The target is a bacterial MaoC-like domain-containing protein.

Target sequence: MSKTVVAPNISSLPDLVGTALGPSSWLTVSQSRIDDFARATGDDQWIHVDVERAKRESPFGQTIAHGYLTVSLASTLLPEIFRVEECSHVINYGVEKVRLKEPVYADSRMRLTGEISSVRKVSGGAARIVISLACEVEGARRAVCTAKGIYIYFP

Starting nanobody (VHH), numbered sequentially along the chain: QVQLAESGGGLVQAGGSLRLSCAASGRGSNFNVKGWFRQAPGKERDFVAGIEWESGRTYYADSVKGRFTITRDNYKNTLYLQMDSLKPEDTAVYYCKGMNLDLATSRLYEVWGQGTLVTVSS

Predicted complex (target, then binder):
């Protein structure tokens, strides 16, 4: 079980700058998950969904996940590695500096790590947090995706 | 204009070795993925081995694992395929392929080489 860093309240968040987060549990990026993402987005290019063609024509010999699927899954894994207890809600304000570094193959296992990069107080007792996020794939030598997640926590 | 030039094919006895080379030249020849494919007489062209150019991560068809090794030389912009323990069923025209894969959009730009014949005799 991955360790979750839990801030008791918003006022404690500045003390957490530099804190390492995760890793999360492993998540399988299954072919069916890739197919669902293709259907939802309309991006059904053969390298994502055509398993038999990929075995013959892909320079990987297999299908790959969409790059933005990996970014999307990072946001899903964040609650496993970081939470704030005394807050009314959190807003995913945005993501910046997304770098897609390596392809993610069908049926790879992916997990999330992070680090709290900055905390800024904003109006109404809320705080804006930047978390440096990294998606790791089992067996890969480096993160397959990095990004800076931007979140606003409200009292 | 991008060109891929394969070399190193030929006739070899079963159990022997060959090393194929694929030199890339021209504007846009900096592919982020490269690979080897082969086409035996009367068959479709099939994947043999691939390499992610920057990371060096490699992939192999099951039929060649343990016998073939794909490598690259960034300085020479050249892809290699070391083929050991060759079998008659490895007889094929071998093609080099360069590919630029945009990881965000998955758009592909790909270029094929002209091919080099490998014949493995008993």
């Amino acid at each position: 079980m991955s360790k979750t860093v839990v801030a008791p309240n918003i006022s404690s968040l500045p003390d957490l700058v530099g804190t390492a987060l995760g890793p999360s549990s492993w998540l399988t990026v299954s072919q069916s998950r890739i197919d669902d993402f293709a259907r939802a987005t309309g991006d059904d290019q053969w390298i994502h969904v055509d398993v038999e063609r990929a075995k013959r024509e892909s320079p990987f010999g297999q299908t790959i996940a969409h790059g933005y699927l990996t970014v999307s899954l990072a946001s899903t894994l964040l609650p496993e590695i970081f939470r704030v207890e005394e807050c009314s809600h959190v807003i995913n304000y945005g993501v910046e500096k997304v770098r897609l570094k390596e392809p993610v193959y069908a049926d790879s296992r992916m997990r999330l790590t992070g680090e709290i990069s900055s905390v800024r107080k904003v109006s109404g007792g809320a705080a804006r947090i930047v978390i440096s996020l990294a998606c790791e794939v089992e067996g890969a030598r480096r993160a397959v995706c990095t990004a800076k997640g931007i979140y606003i926590y409200f009292p | 204009q991008v060109q891929l030039a394969e070399s190193g094919g030929g006739l070899v006895q079963a159990g022997g070795s060959l090393r194929l080379s694929c030199a890339a030249s021209g504007r846009g020849s900096n592919f982020n993925v490269k690979g080897w494919f082969r086409q035996a007489p009367g068959k479709e062209r099939d994947f043999v081995a691939g390499i992610e150019w920057e990371s060096g991560r490699t992939y192999y068809a099951d039929s060649v694992k343990g016998r073939f090794t794909i490598t690259r030389d960034n300085y020479k912009n050249t892809l290699y395929l070391q083929m050991d323990s060759l079998k008659p069923e490895d007889t094929a025209v071998y093609y080099c392929k360069g590919m630029n894969l945009d990881l965000a959009t998955s758009r592909l730009y790909e270029v094929w080489g002209q091919g080099t014949l490998v014949t493995v005799s008993s």

All structures and binding effects described here are model predictions, and experiments might show otherwise.

## Step 1: Position 108

Replacing leucine 108 with histidine in the binder's CDR3 loop is predicted to boost binding. Leu108 lies against target Trp46 and Ile47, whereas His108 keeps only the tryptophan, and binder Leu101 loses its contact with target Ile64. A flat, more polar ring may suit the spot beside Trp46, but the contacts alone do not explain the gain. The variant becomes the parent sequence, the basis for the next comparison.

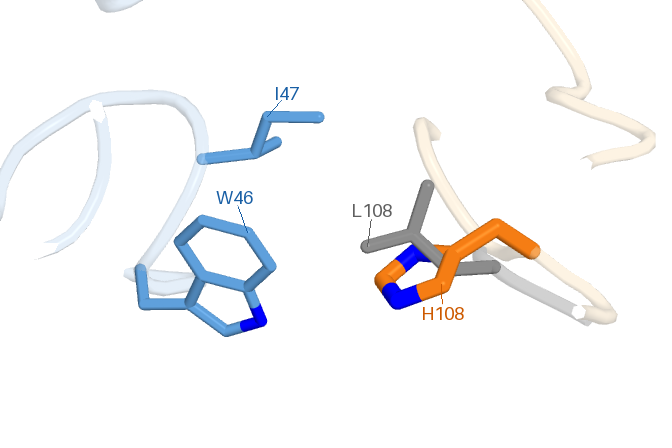
Leucine 108 to histidine, with the old side chain in gray, the new one in orange and target Trp46 and Ile47 in blue. Throughout, dashed lines are the polar contacts of just the one model drawn; the description keeps to bonds found in a majority of the models.

## Step 2: Position 50

With glycine 50 changed to aspartate in CDR2, the binder severely underperforms the parent sequence in silico. Gly50 just grazes target Pro59, and the variant cannot be placed reliably on the target. There is probably little room for a side chain here, particularly a carboxylate that would have to shed its water. Gly50 stays.

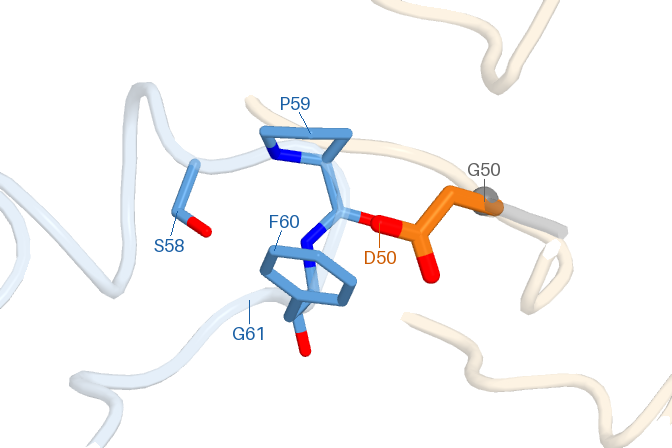
Glycine 50 to aspartate, overlaid on the parent's pose beside target Ser58, Pro59, Phe60 and Gly61.

## Step 3: Position 52

The CDR2 replacement of glutamate 52 to leucine outperforms the parent sequence in silico. Glu52 rests on target Phe60 and Pro103 and hydrogen-bonds to Tyr105, but its negative charge sits close to target Glu102. Leucine gives up the hydrogen bond and fits against Phe60, Glu102 and Pro103. Relief of charge repulsion and a better match to the nonpolar rings plausibly outweigh the lost bond. Leu52 is carried forward.

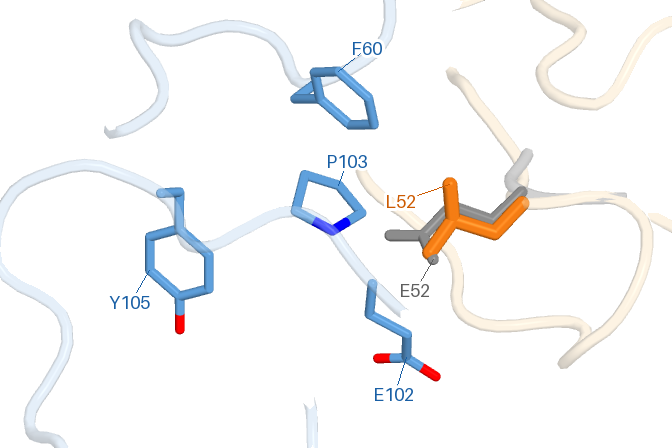
Glutamate 52 to leucine, with target Phe60, Glu102, Pro103 and Tyr105.

## Step 4: Position 59

Changing tyrosine 59 to threonine, also in CDR2, is predicted to boost binding greatly. The tyrosine presses against target Phe60 and Tyr105, while threonine only skims these residues and Gln62. Meanwhile, Phe37 of the binder's framework gains a contact with target Pro59. One reading is that the smaller side chain lets the surrounding surfaces settle together more comfortably. Thr59 joins the parent sequence.

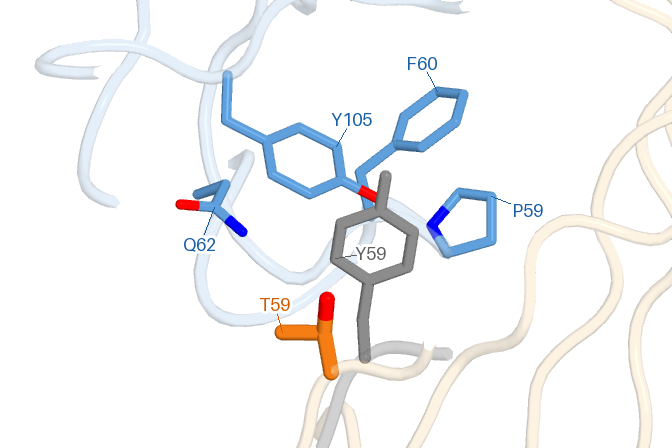
Tyrosine 59 to threonine, with target Pro59, Phe60, Gln62 and Tyr105.

## Step 5: Positions 34, 103 and 107

This step combines lysine 34 to aspartate in CDR1 with leucine 103 to methionine and arginine 107 to tyrosine in CDR3, and the variant underperforms in silico. Binder positions 34 and 107 remain at the fringe of target Pro59 and Gln45, respectively. Leu103 spans the target stretch from Leu100 to Pro103, of which methionine misses Lys101. Binder Phe47 gains a backbone hydrogen bond to target Lys55. A looser fit at 103 or the loss of positive charge could be responsible, but the effects cannot be separated. None of the replacements is kept.

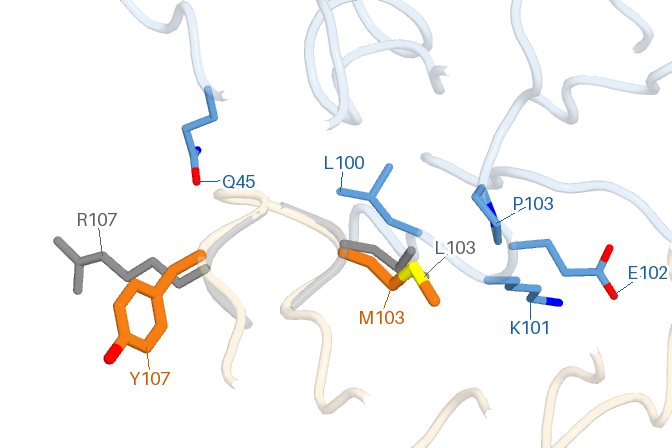
Leucine 103 to methionine and arginine 107 to tyrosine, with target Gln45 and Leu100 through Pro103.

## Step 6: Positions 33, 50 and 105

Together, valine 33 to isoleucine in CDR1, glycine 50 to leucine in CDR2 and threonine 105 to serine in CDR3 are predicted to diminish binding sharply. In the parent, Val33 sits against target Pro59 and Phe60, Gly50 lies near Pro59, and the Thr105 backbone hydrogen-bonds to target Gln45. The variant has no dependable bound arrangement to compare. Crowding at position 50 would agree with step 2, although the other replacements may contribute. The parent sequence stands.

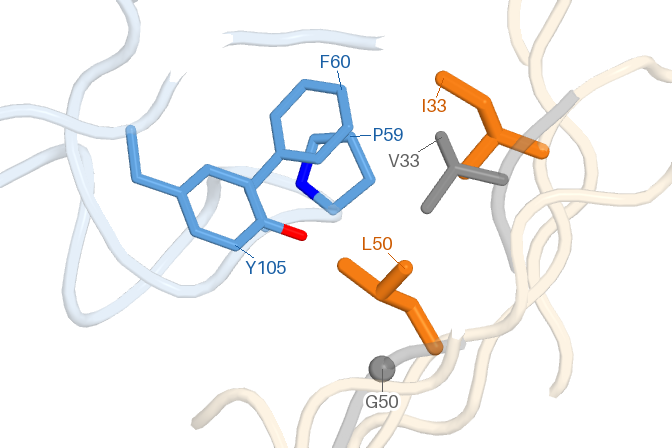
Valine 33 to isoleucine and glycine 50 to leucine, with target Pro59, Phe60 and Tyr105.

## Step 7: Positions 34, 59 and 107

A binder carrying lysine 34 to arginine, threonine 59 to tyrosine and arginine 107 to alanine underperforms in silico. Positions 34 and 107 again make only glancing contact. Tyr59 returns to target Phe60 and Tyr105, while binder Phe37 leaves target Pro59 and binder Phe47 loses its backbone hydrogen bond to target Arg56. This resembles step 4 in reverse, though the tyrosine is not tested alone here. All three replacements are dropped.

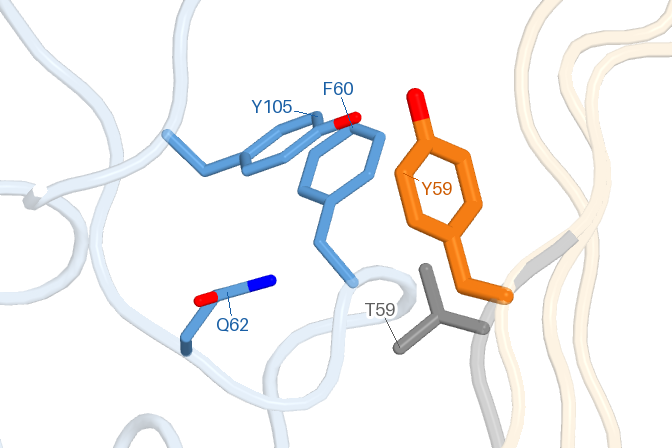
Threonine 59 to tyrosine, with target Phe60, Gln62 and Tyr105.

## Step 8: Position 104

Alanine 104 to phenylalanine, in CDR3, leaves predicted binding essentially unchanged. Alanine already meets target Tyr68, and the ring extends that contact to Val98 and Leu100. The site appears to accommodate a large hydrophobic group without rewarding the extra surface it covers. The parent sequence retains Ala104.

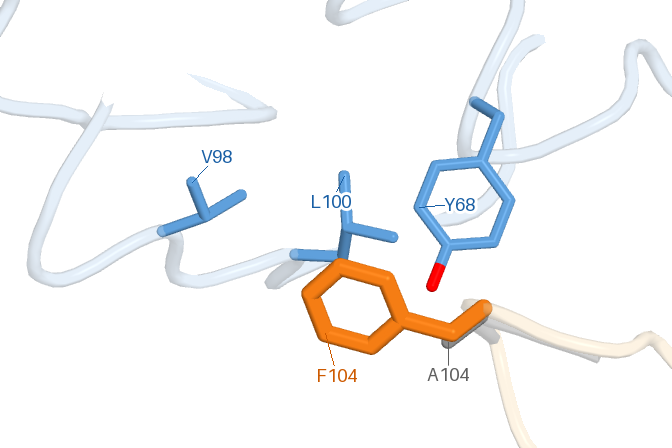
Alanine 104 to phenylalanine, with target Tyr68, Val98 and Leu100.

## Step 9: Position 103

Next door in CDR3, leucine 103 to tyrosine is predicted to diminish binding. Both side chains lie along target Leu100, Lys101, Glu102 and Pro103, and binder Thr59 adds a contact with target Phe60, so the list of partners does not explain the decline. A compact, branched side chain may match this stretch better than a long ring with a polar tip. Leu103 remains.

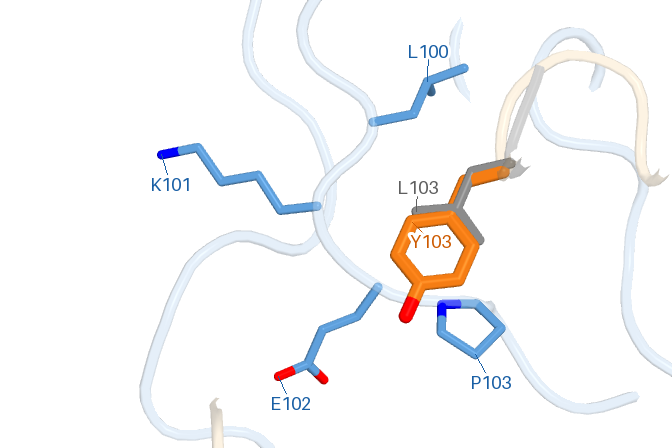
Leucine 103 to tyrosine, with target Leu100, Lys101, Glu102 and Pro103.

## Step 10: Positions 54, 106 and 107

When glutamate 54 to valine in CDR2 accompanies serine 106 to glutamate and arginine 107 to glutamate in CDR3, the binder underperforms in silico. Valine forfeits a salt bridge to target Arg142. Glu106 preserves the serine's hydrogen bond to target His48, reaches His66 and bonds to the Gly67 backbone, but brings its charge near target Asp43. Position 107 stays peripheral, and binder His108 gains a hydrogen bond to target Trp46. Unfavorable electrostatics may outweigh the added bonds, although no single replacement can be blamed. The set is discarded.

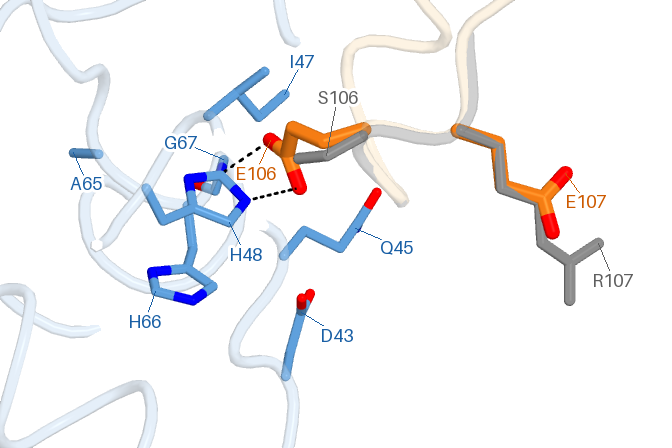
Serine 106 to glutamate and arginine 107 to glutamate, with target residues including Asp43, Gln45, His48, His66 and Gly67.

## Step 11: Positions 97, 101 and 108

Within CDR3, the combination of lysine 97 to tyrosine, leucine 101 to methionine and histidine 108 to glycine outperforms the parent sequence in silico. Position 97 trades a hydrogen bond to the backbone of target Glu57 for contact with Pro59, and aromatic rings often pair well with proline. Met101 stays on target Phe60, while Gly108 gives up target Trp46.

Elsewhere, binder Thr59 now hydrogen-bonds to the target's Phe60 backbone and leans on its Tyr105. Binder Phe37, Met99 and Ser106 lose packing against target Ser58, Pro59 and His48, respectively. The gain may reflect a better fit around target Pro59 and Phe60, but it belongs to the replacements jointly. All three enter the parent sequence.

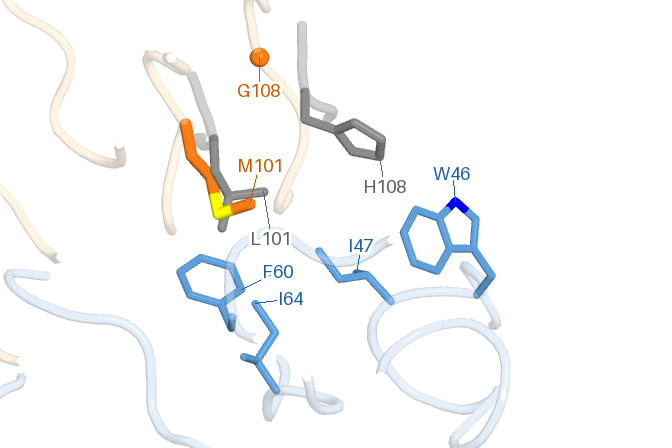
Leucine 101 to methionine and histidine 108 to glycine, with target Trp46, Ile47, Phe60 and Ile64.

## Step 12: Position 106

Serine 106 to tyrosine in CDR3 is predicted to diminish binding. The ring reaches target His48, Ile64 and His66, and a hydrogen bond to the Gly67 backbone takes the place of serine's bond to His48. However, binder Leu103 loses touch with target Glu102 and Pro103, and binder Glu54 no longer nestles against target Arg142. The added bulk may shift the loop away from its existing contacts. Ser106 is retained.

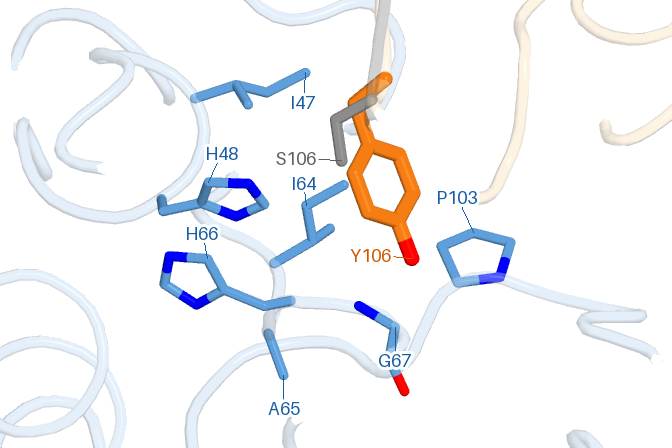
Serine 106 to tyrosine, with target residues including His48, Ile64, His66, Gly67 and Pro103.

## Step 13: Position 59

Made on its own, the CDR2 replacement of threonine 59 to tyrosine underperforms in silico. The ring again covers target Phe60 and Tyr105, but threonine's hydrogen bond to the Phe60 backbone disappears. So do the bond from binder Ser106 to target His48 and the packing of binder Glu54 against target Arg142. Taken with steps 4 and 7, this suggests that tyrosine makes its local contacts at the expense of the wider fit. Thr59 stays.

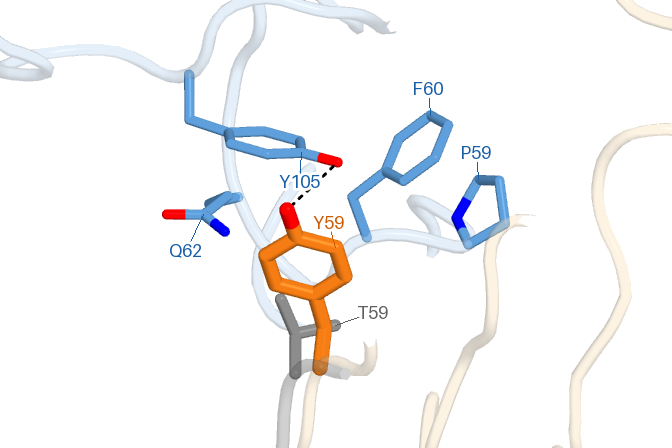
Threonine 59 to tyrosine, with target Pro59, Phe60, Gln62 and Tyr105.

## Step 14: Position 105

Changing threonine 105 to valine in CDR3 is predicted to diminish binding. Valine has nearly the same shape, with a methyl in place of the hydroxyl, and the backbone hydrogen bond to target Gln45 survives. Farther off, binder Thr59 exchanges its hold on target Phe60 and Tyr105 for a hydrogen bond to Gln62, and binder Leu103 loses target Lys101. Binder Leu52 picks up target Tyr105, and binder Tyr97 bonds to the backbone of target Pro59. These mixed shifts give no clear cause, though a hydroxyl may be preferable if the side chain faces water. Thr105 is kept.

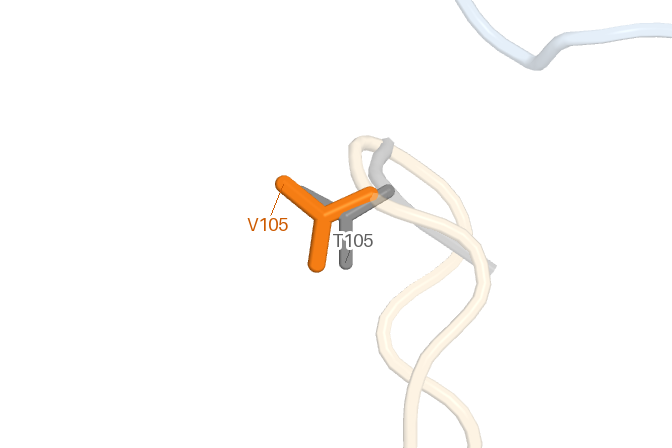
Threonine 105 to valine, with no target residue near enough to be drawn.

## Step 15: Position 54

The CDR2 charge reversal of glutamate 54 to lysine performs about as well as the parent sequence in silico. The salt bridge to target Arg142 vanishes, lysine finds no lasting partner, and binder Thr59 loses its contacts with target Phe60 and Tyr105. The bridge therefore seems to contribute little overall, as is common for ion pairs competing with water. Glu54 remains in the parent sequence.

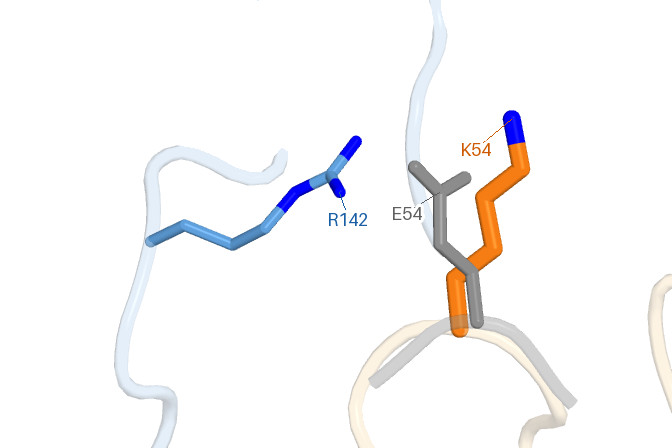
Glutamate 54 to lysine, with target Arg142.

## Step 16: Position 33

With valine 33 changed to glutamate in CDR1, the binder underperforms in silico. Valine meets both Pro59 and Phe60 of the target, and glutamate keeps only Phe60. Binder Tyr97 and Met99 gain contacts with target Pro59, and Met101 with target Ile47, while binder Glu54 and Leu103 lose packing against target Arg142 and Lys101, respectively. The likely cost is placing a charge against a nonpolar patch. Val33 stays.

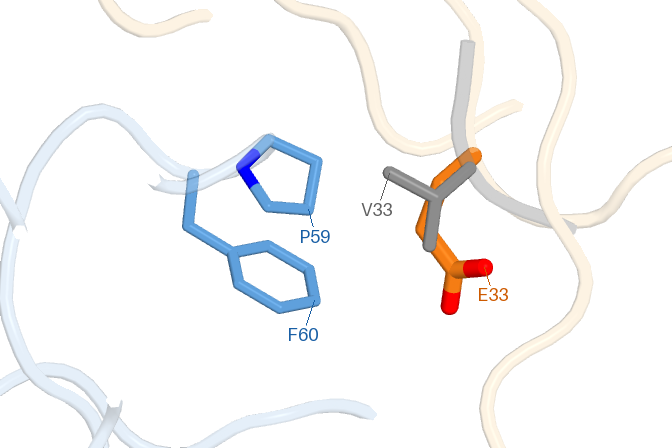
Valine 33 to glutamate, with target Pro59 and Phe60.

## The resulting design and the target's preferences

The best design is the parent sequence established in step 11, which far outperforms the starting nanobody in silico and has a confidently predicted interface. It carries glutamate 52 to leucine, tyrosine 59 to threonine, lysine 97 to tyrosine, leucine 101 to methionine and leucine 108 to glycine.

Final sequence: QVQLAESGGGLVQAGGSLRLSCAASGRGSNFNVKGWFRQAPGKERDFVAGILWESGRTTYADSVKGRFTITRDNYKNTLYLQMDSLKPEDTAVYYCYGMNMDLATSRGYEVWGQGTLVTVSS

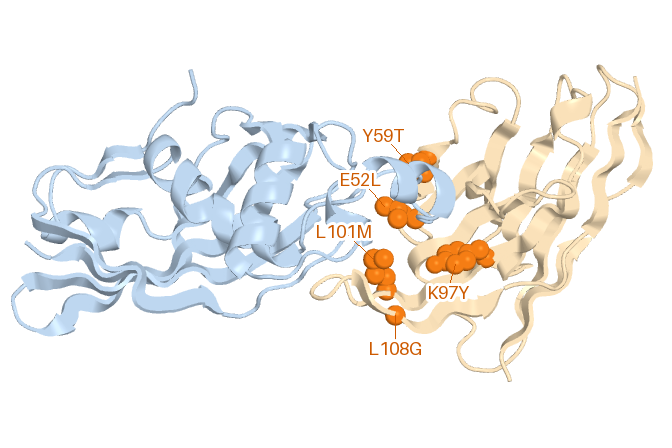
The final complex, with the target in pale blue, the binder in pale orange and side chains that differ from the start as orange spheres.

The predictions favor a binder that surrounds the target's Pro59 and Phe60 loop with nonpolar and aromatic side chains, here Val33, Phe37, Phe47, Leu52, Tyr97 and Met101. Close to that loop they favor small residues: glycine at binder position 50, and threonine over tyrosine at 59. Along target Leu100 to Pro103, leucine is the preferred residue among those tried at binder positions 52 and 103, while binder Ser55 and Arg57 offer target Glu102 a hydrogen bond and a complementary charge. Near target Gln45 and His48, the small hydroxyl-bearing Thr105 and Ser106 of the binder fare best. Binder positions 54, 104 and 108 appear more permissive.

The same predictions argue against adding bulk at binder position 50, placing an acidic residue at 33 or 52, using tyrosine at 59, 103 or 106, and removing the hydroxyl at 105. On this surface, they favor side chains that preserve the fit of their neighbors over those that simply touch more of the target.